Designing a minibinder against a bacterial GyrI-like protein

The target, a GyrI-like domain-containing protein: MDGHGDPNTSPAYTAAVGALYASAYATKFAFRDRTGEDFVVSPLEGLWSSEDPTTFTERRKDEWDWTMLIAFPEPVDREDLAQGLARAAHKKPELPVSDVRVLELTEGRSLQIMNVGSYDDEGPTLARLHHEVMPERGLTFNGPHHEIYLGDPRRAAPETLRTVLRQPVRPLGNAPT

The starting binder, 70 residues long: MTEEQVKEILRYYAKAYYGATDKEAENLKIKPTKSSDYTTYSFKFKGRPEISYDSFGESDNDFTVNYLSI

Predicted starting complex, target first:
């Protein structure tokens, strides 16, 4: 379990995101040192889960479990990631880099929708996805709720924020994979 | 979803999964394929497997991605 509760009120969340970015940029530089090539550090992503999925549509953030993520493109290998973690831990010993892990994620079949606007607007969007789109297509949940934060909330007005909401799915009546 | 929203997501995938630059992603050639009820948008990048996404928001692509996570 990487985190629990409302991230907006958590110093642990702020430190975790700092460690993640420090590790991501150190990985970028390790990759460039090895290959002479570069890539753009991806936007922040999050996996969100709860025992009660209505907490997402009702935005009861105190009940959420979270894992924060930064994606790396195919050419970046496991050694680049390990080197990045080691460099970040050395350079930023005050950040919790030792808690940063490599995670390989395959979500398979999924539904995705973009939410434009404040995070408060996500509830109606998620309700439509969960209560209308998925039932109409005979689909159910097959993994954590996944968010990709395309905009920077520190710089963008809330009404212009863009968030990809991705939900791994499976056909109703099939066993979970 | 609008066509522009689908393309924005696909440009993200090109960068995040295949390492496209911002300029390569902006210039990405995204191919529409229409059927009776929806349109599927796809792209190819530098010989890597095609990524696709339809106008309902559904994807069957098997995205295996390495992350740093905390």
């Amino acid at each position: 379990m990487d985190g629990h509760g409302d991230p907006n009120t958590s110093p642990a969340y702020t430190a975790a995101v700092g460690a993640l970015y420090a590790s991501a940029y150190a990985t970028k530089f390790a990759f460039r040192d090895r290959t002479g090539e570069d890539f753009v550090v991806s936007p922040l992503e999050g996996l969100w889960s709860s025992e009660d999925p209505t907490t997402f549509t009702e935005r009861r953030k105190d009940e959420w479990d979270w894992t924060m993520l930064i994606a790396f493109p195919e050419p970046v290998d496991r050694e680049d990631l390990a080197q990045g973690l080691a460099r970040a831990a050395h350079k930023k010993p005050e950040l919790p880099v030792s808690d940063v892990r490599v995670l390989e994620l395959t979500e398979g079949r999924s539904l995705q929708i973009m939410n434009v606007g404040s995070y408060d607007d996500e509830g109606p969007t998620l309700a439509r996805l969960h209560h209308e789109v998925m039932p109409e297509r005979g689909l159910t949940f097959n993994g954590p709720h996944h968010e990709i934060y395309l905009g920077d909330p520190r710089r963008a007005a809330p009404e212009t924020l863009r968030t990809v909401l991705r939900q791994p799915v499976r056909p109703l009546g099939n066993a979970p994979t | 979803m609008t066509e522009e929203q689908v393309k924005e997501i696909l440009r993200y995938y090109a960068k995040a999964y295949y390492g496209a630059t911002d300029k390569e992603a902006e210039n990405l050639k995204i191919k529409p394929t229409k059927s009776s009820d929806y349109t599927t948008y796809s792209f190819k990048f530098k010989g890597r497997p095609e990524i696709s996404y339809d106008s309902f928001g559904e994807s069957d692509n098997d995205f295996t991605v390495n992350y740093l996570s905390i």

The binder's first helix lies against a target surface that includes Pro43, Met114, Ile148 and Leu150. Its fourth strand pairs with the target backbone at Ser110 and Gln112, and its fifth runs between the target's Met68–Phe72 and Arg101–Leu105 segments.

All structures and outcomes here are computed, and none has been tested by experiment. Each step mutates the baseline, the best design so far, and its mutations are carried forward only if the variant does better. Below, residues belong to the binder unless marked as the target's.

Step 1. Problem: Do Phe56 to Leu, Glu58 to Leu and Ser69 to Val improve predicted binding? Solution: Yes, and this variant becomes the baseline. In the fifth strand, Val69 keeps serine's backbone hydrogen bond and adds contact with target Thr67 and Leu69, a setting that suits a nonpolar, strand-favouring residue. Leu58 trades a salt bridge with target Arg109 for packing against it, while Leu56 gains a backbone hydrogen bond to target Arg137. Any of these may contribute.

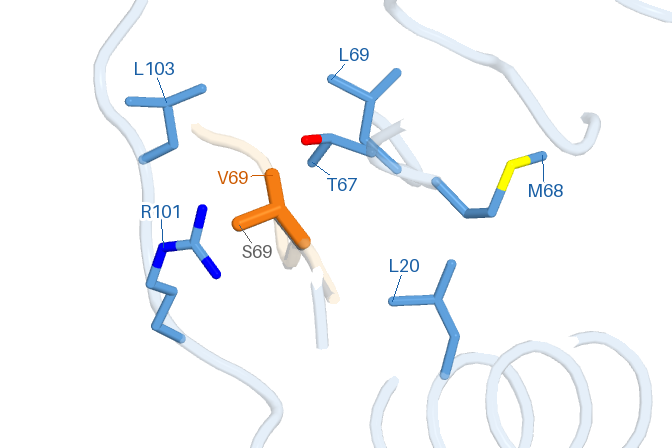
Ser69 to Val near target Thr67, Leu69 and Leu103, with the old side chain gray, the new one orange and target residues blue. These views use one predicted model apiece and draw its polar contacts as dashes; a bond that most other predictions lack is treated as absent in the text.

Step 2. Problem: Determine whether a variant with Met1 to Ile, Ile9 to Asn, Tyr17 to Arg and Phe63 to Lys retains, exceeds or falls short of the baseline's predicted binding. Solution: It falls far short. Arg17 forms a salt bridge with target Glu45, but sits near the like charge of target Arg166 and loses tyrosine's backbone bond to target Glu74. Ile1 has no steady contact, and Asn9 lets go of target Val164. Repulsion and weaker helix packing probably outweigh the new bridge.

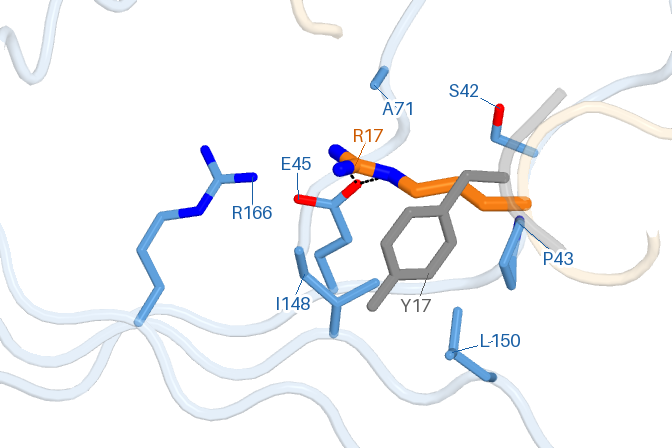
Tyr17 to Arg near target Glu45 and Arg166, with the old binder laid onto the new pose.

Step 3. Problem: Do Gln5 to Glu, Ala16 to Ser, Leu56 to Asn and Phe63 to Ile reduce the binder's hold? Solution: Yes, the modelled hold is reduced. Ser16 and Ile63 gain hydrogen bonds to target Ser42 and Gly108, respectively. However, Glu5 leaves target Met114 and Asn56 leaves target Arg137. The small, polar asparagine may be a poor substitute for leucine against arginine's hydrocarbon stem.

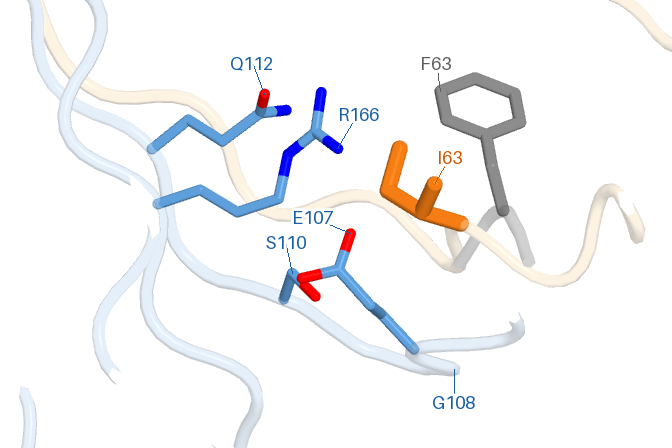
Phe63 to Ile near target Glu107 and Gly108, with the old binder laid onto the new pose.

Step 4. Problem: How do Glu8 to Ala, Tyr12 to Met and Tyr18 to His affect recognition of the target? Solution: Predicted recognition suffers. In the first helix, Ala8 cannot make glutamate's salt bridge with target Arg162. Met12 still meets target Ile148, but loses tyrosine's packing on target Pro43 and Leu150 and its hydrogen bond to target Glu45. Position 18 is peripheral, so the other losses are likelier causes.

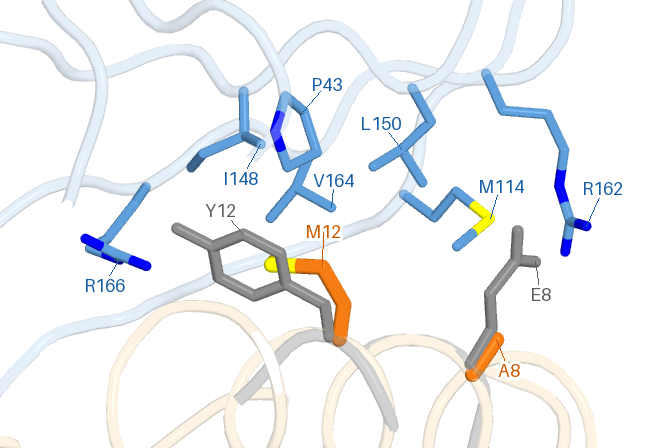
Tyr12 to Met and Glu8 to Ala near target Pro43, Ile148, Leu150 and Arg162.

Step 5. Problem: Are Tyr13 to Trp, Ala16 to Ser, Gly19 to Tyr and Leu58 to Pro favourable for binding? Solution: No, they are predicted to be strongly unfavourable. The variant cannot be placed on the target with confidence, so its contacts offer no explanation. Proline lacks a backbone NH and could disrupt the fourth strand, where Leu58 rests on target Arg109 and Leu111, but the bulkier residues at 13 and 19 could also interfere.

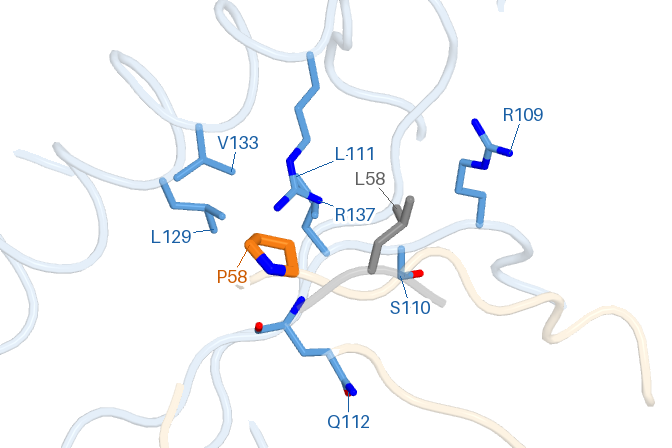
Leu58 to Pro near target Arg109 and Leu111, with the variant laid onto the earlier design's pose.

Step 6. Problem: Do Lys15 to Leu, Tyr18 to Phe, Gly19 to Val and Leu68 to Lys improve binding? Solution: No, they make predicted binding far worse. Leu68 fills a largely hydrophobic pocket that includes target Phe72, Leu81, Leu85, Val100 and Val102. Lys68 lies instead against target Arg78 and Leu81, and the whole pose shifts. The other mutated positions make little contact, so the cost of burying a charge is the likeliest explanation.

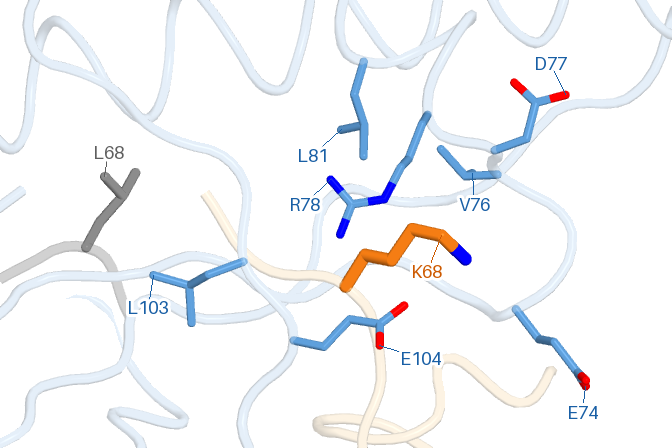
Leu68 to Lys near target Arg78 and Leu81, with the old binder laid onto the new pose.

Step 7. Problem: Determine how a variant with Ala16 to Val, Phe63 to Leu, Asn66 to Tyr and Tyr67 to Phe compares with the baseline. Solution: Its predicted binding falls far short. Phe67 keeps tyrosine's contacts and adds target His146, Tyr66 reaches target Arg78 and Glu104, and Val16 meets target Ser42. These contacts do not explain the decline.

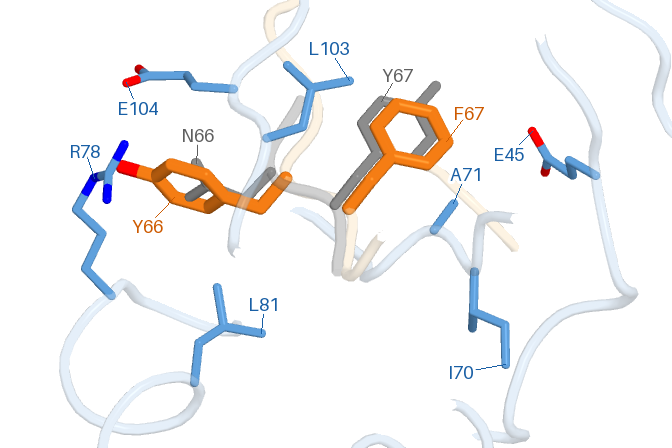
Tyr67 to Phe and Asn66 to Tyr near target Glu45, Ala71, Arg78 and Glu104.

Step 8. Problem: Do Asn61 to Tyr, Asp62 to Tyr and Leu68 to Phe loosen the binder's hold? Solution: Yes, the computed hold weakens. Both loop tyrosines gain contacts around target Gly108, and Phe68 stays in the pocket, additionally reaching target Ala24 and Thr27. The ring may crowd a space that suits leucine, although the contacts reveal no clear cause.

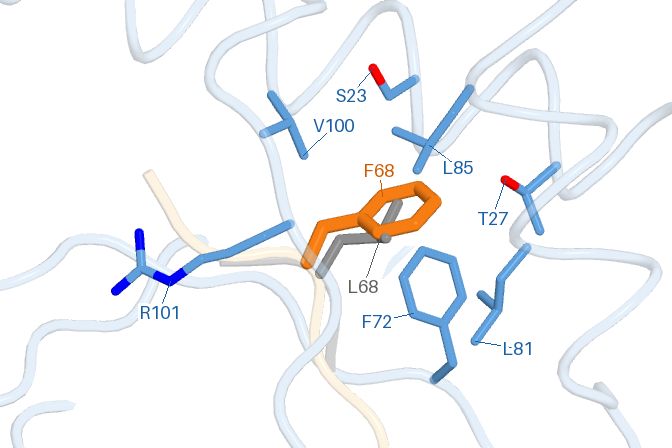
Leu68 to Phe among target Ser23, Thr27, Phe72, Leu81 and Leu85.

Step 9. Problem: What do Tyr53 to Arg, Gly57 to Ile, Leu58 to Asp and Ser59 to Pro do to recognition? Solution: Modelled recognition suffers. Ile57 gains packing on target Leu111 and Arg137, but the fourth strand loses its backbone bonds from 57 to target Gln112 and from 59 to target Ser110. Asp58 pairs with that serine instead, suggesting that the strand has slipped, perhaps because of the proline. Arg53 only brushes target Gln112.

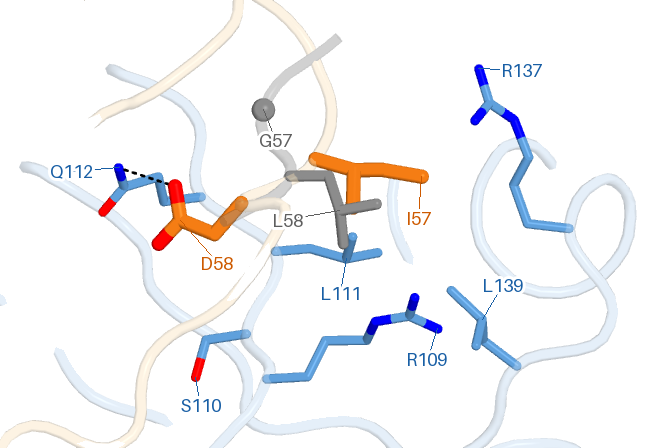
Gly57 to Ile and Leu58 to Asp near target Ser110, Leu111, Gln112 and Arg137.

Step 10. Problem: Are Asp22 to Thr, Asp62 to Asn, Val69 to Pro and Ile70 to Asp favourable changes? Solution: No, the prediction is strongly unfavourable. Pro69 loses the backbone bond to target Arg101. Asp70 keeps its bond to target Met68 but gives up isoleucine's packing, including that on target Ala16, Leu20 and Val100, a nonpolar cluster ill suited to a carboxylate. Positions 22 and 62 stay marginal, which points to the strand's end as the problem.

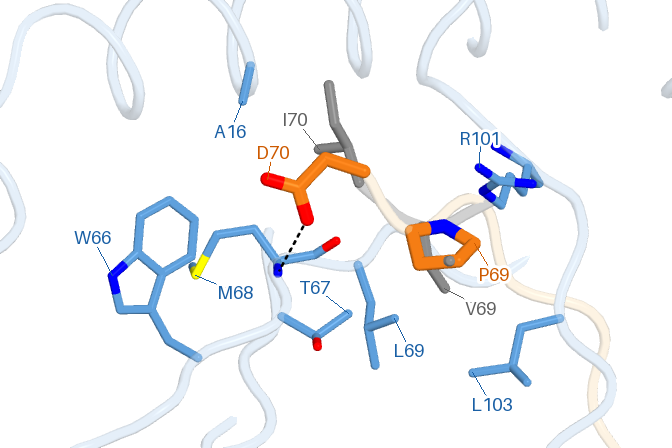
Ile70 to Asp and Val69 to Pro near target Ala16, Met68 and Arg101.

Step 11. Problem: Do Gln5 to Glu, Val6 to Ile, Lys15 to Arg and Tyr53 to Leu improve predicted binding? Solution: Yes, and this variant is the new baseline. Glu5 rests on target Met114 as glutamine does, while Ile6 and Arg15 make little or no contact. Leu53 gives up tyrosine's hydrogen bond to target Gln112, and Ser59 gains one to that residue. The contacts do not clearly account for the improvement.

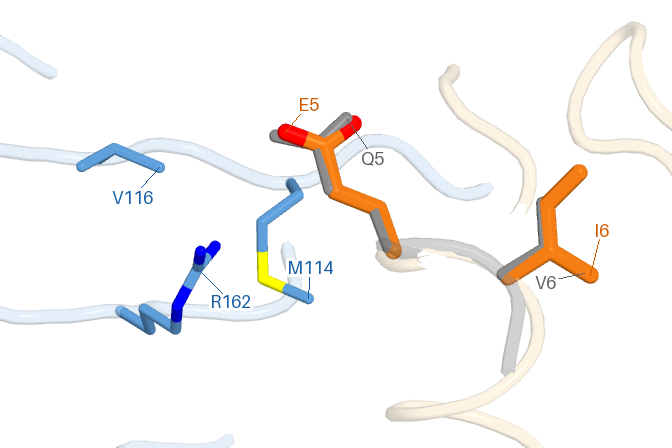
Gln5 to Glu and Val6 to Ile, shown with target Met114, Val116 and Arg162.

Step 12. Problem: Determine whether Arg48 to Ile, Leu53 to Glu, Leu56 to Gln and Leu68 to Arg preserve the baseline's binding. Solution: The variant is predicted to fall far short. Arg68 leaves most of the pocket, forming a salt bridge with target Glu104 near the like charge of target Arg78. The pose shifts, as with lysine, again suggesting that the pocket rejects charge. Ile48 also loses the salt bridge to target Glu74, and Gln56 loses target Arg137.

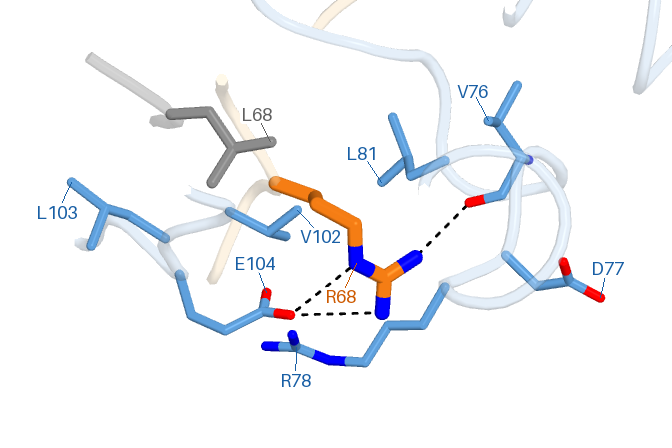
Leu68 to Arg near target Arg78 and Glu104, with the old binder laid onto the new pose.

Step 13. Problem: Do Tyr12 to Ile, Leu56 to Lys, Asp62 to Met and Asn66 to Arg reduce the binder's hold? Solution: Yes, the predicted hold is greatly reduced. Arg66 adds hydrogen bonds to the backbone of target Pro73, Glu74 and Val76, while Tyr17 loses its own bond to that glutamate. Ile12 loses target Ile148 and Glu45, and Lys56 leaves target Arg137. These losses may outweigh the gains at 66 and Met62's new loop packing.

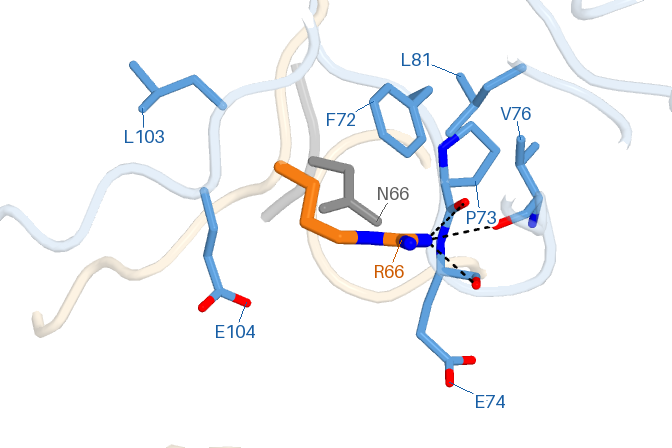
Asn66 to Arg near target Pro73, Glu74, Val76 and Glu104.

Step 14. Problem: How do Ala16 to Met, Tyr18 to Arg, Asn66 to Leu and Tyr67 to Gln affect recognition? Solution: Computed recognition suffers badly. Gln67 keeps tyrosine's neighbours and bonds to target Glu45, but may fill the space by target Leu69, Ala71 and Leu105 less well. Leu66 brings a nonpolar group against target Asp77, Arg78 and Glu104. Met16 gains packing on target Ala71 and Phe72, while Tyr17 loses its backbone bond to target Glu74.

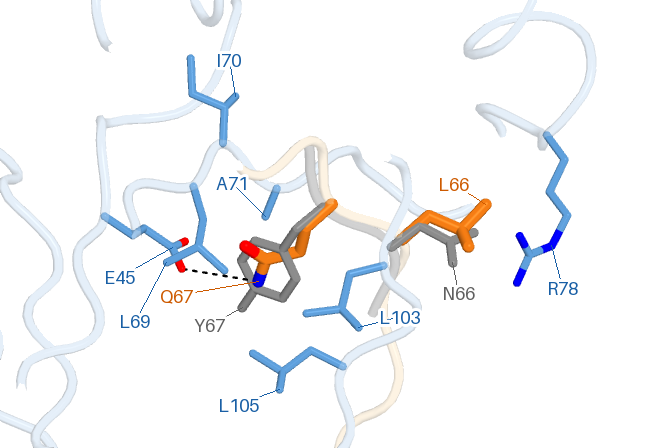
Tyr67 to Gln and Asn66 to Leu near target Glu45, Leu69, Arg78 and Leu105.

Step 15. Problem: Are Tyr17 to Pro, Asp22 to Leu, Phe63 to Asn and Val65 to Ile favourable? Solution: No, they are predicted to be unfavourable. Pro17 keeps the backbone bond to target Glu74 but loses the hydrogen bond to target Arg166, and may distort the helix. Ile65 preserves the pairing with target Leu105, Leu22 gains target Val40, and position 63 stays peripheral, leaving proline as the main suspect.

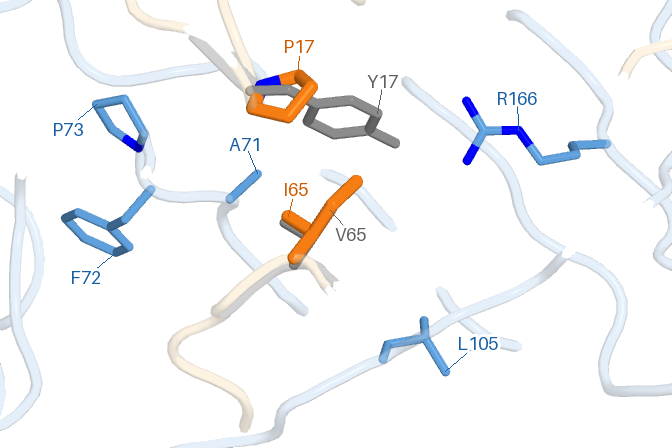
Val65 to Ile and Tyr17 to Pro near target Pro73, Leu105 and Arg166.

Step 16. Problem: Do Tyr12 to Val, Gly57 to Ile, Asn66 to Leu and Tyr67 to Gln improve binding? Solution: No, modelled binding is far worse. Val12 keeps only target Leu150, apparently too short to span tyrosine's patch. Ile57 retains its backbone bond and adds target Leu111. Leu66 again meets charged neighbours, and Gln67 loses packing on target Ile70. The pair at 66 and 67 recurs from step 14, but is never tested alone.

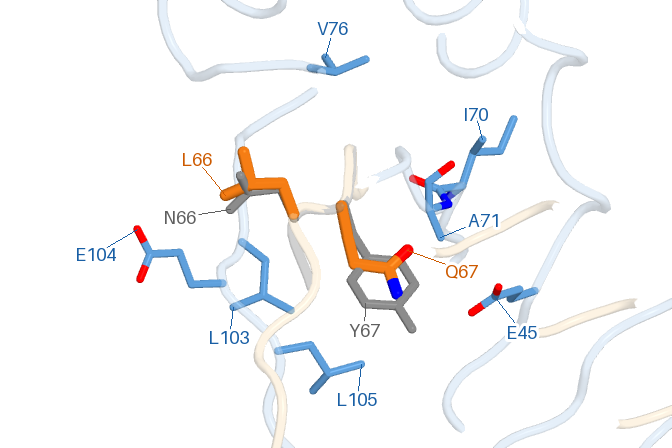
Tyr67 to Gln and Asn66 to Leu near target Ile70, Ala71, Glu104 and Leu105.

Step 17. Problem: Determine whether Arg48 to His, Asp62 to Glu and Val69 to Glu leave predicted binding above, below or level with the baseline. Solution: It is roughly level, and the baseline stays. His48 replaces the salt bridge to target Glu74 with packing, and Glu62 remains peripheral. Glu69 loses target Leu69 but keeps the backbone bond to target Arg101. Unlike proline, glutamate preserves strand pairing, which may matter most at this position.

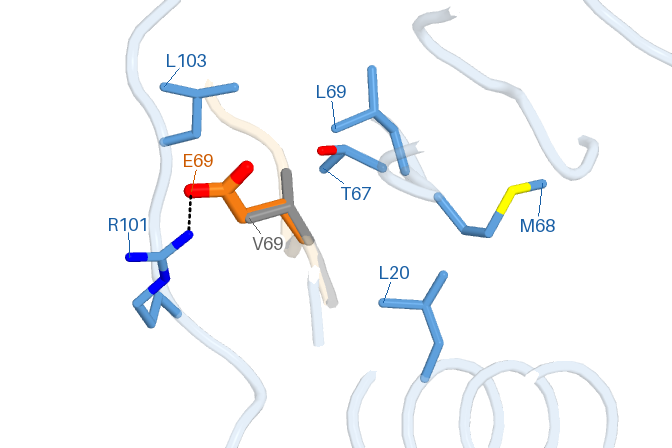
Val69 to Glu near target Thr67, Arg101 and Leu103.

Step 18. Problem: Do Tyr13 to Gln, Lys23 to Asp, Asp37 to Ser and Asn66 to Lys reduce the binder's hold? Solution: No, the predicted hold becomes firmer, and this variant becomes the baseline. Lys66 keeps the backbone bond to target Phe72, bonds to the backbone of target Val76 and meets target Asp77 and Glu104. Its charge plausibly suits those acids, although arginine appears in a much poorer variant, so charge alone is no guarantee. Gln13 gives up hydrogen bonds to target Gln112 and Arg166, while positions 23 and 37 make no steady contact.

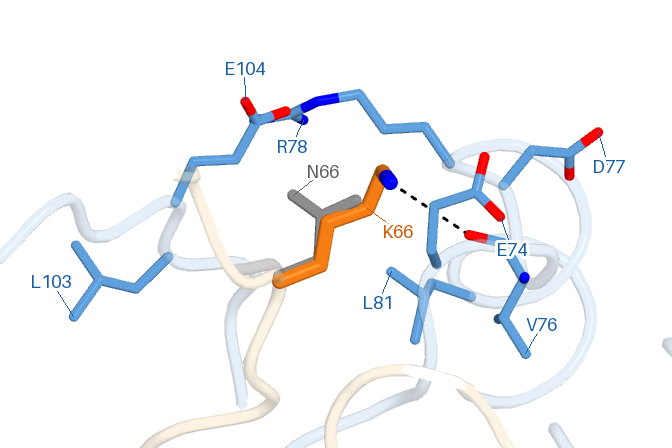
Asn66 to Lys near target Val76, Asp77, Leu81 and Glu104.

The best design overall combines the mutations of steps 1, 11 and 18. It is predicted to bind far better than the starting binder, with a confidently modelled interface.

Its sequence: MTEEEIKEILRYQARAYYGATDDEAENLKIKPTKSSSYTTYSFKFKGRPEISLDSLGLSDNDFTVKYLVI

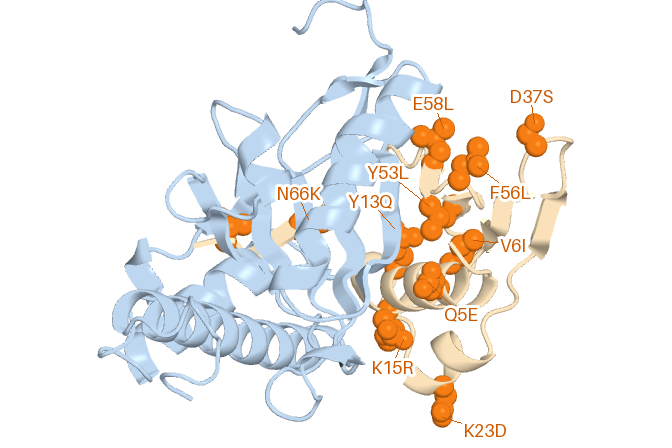
The final complex, with the target pale blue, the binder pale orange and side chains that differ from the start as orange spheres.

Because mutations always come in groups, what this target wants has to be inferred. The predictions favour intact backbone pairing along the binder's fourth and fifth strands, with leucine at 68 in the hydrophobic pocket, isoleucine at 70 against the nonpolar cluster and tyrosine at 67. Lysine suits the acidic surroundings of 66, leucines at 56 and 58 rest against target arginines, and 69 accepts valine or glutamate.

In the first helix, the predictions favour Glu8 beside target Arg162, nonpolar Ile9, Tyr12 spanning its hydrophobic patch to target Glu45, and Tyr17 bonding to target Arg166. Tyrosines at 13 and 53 appear dispensable. The changes to avoid are proline in the pairing strands or at 17, charge at 68 or 70, polar residues at 56, and replacement of the tyrosines at 12, 17 and 67, even when the substitute makes new contacts.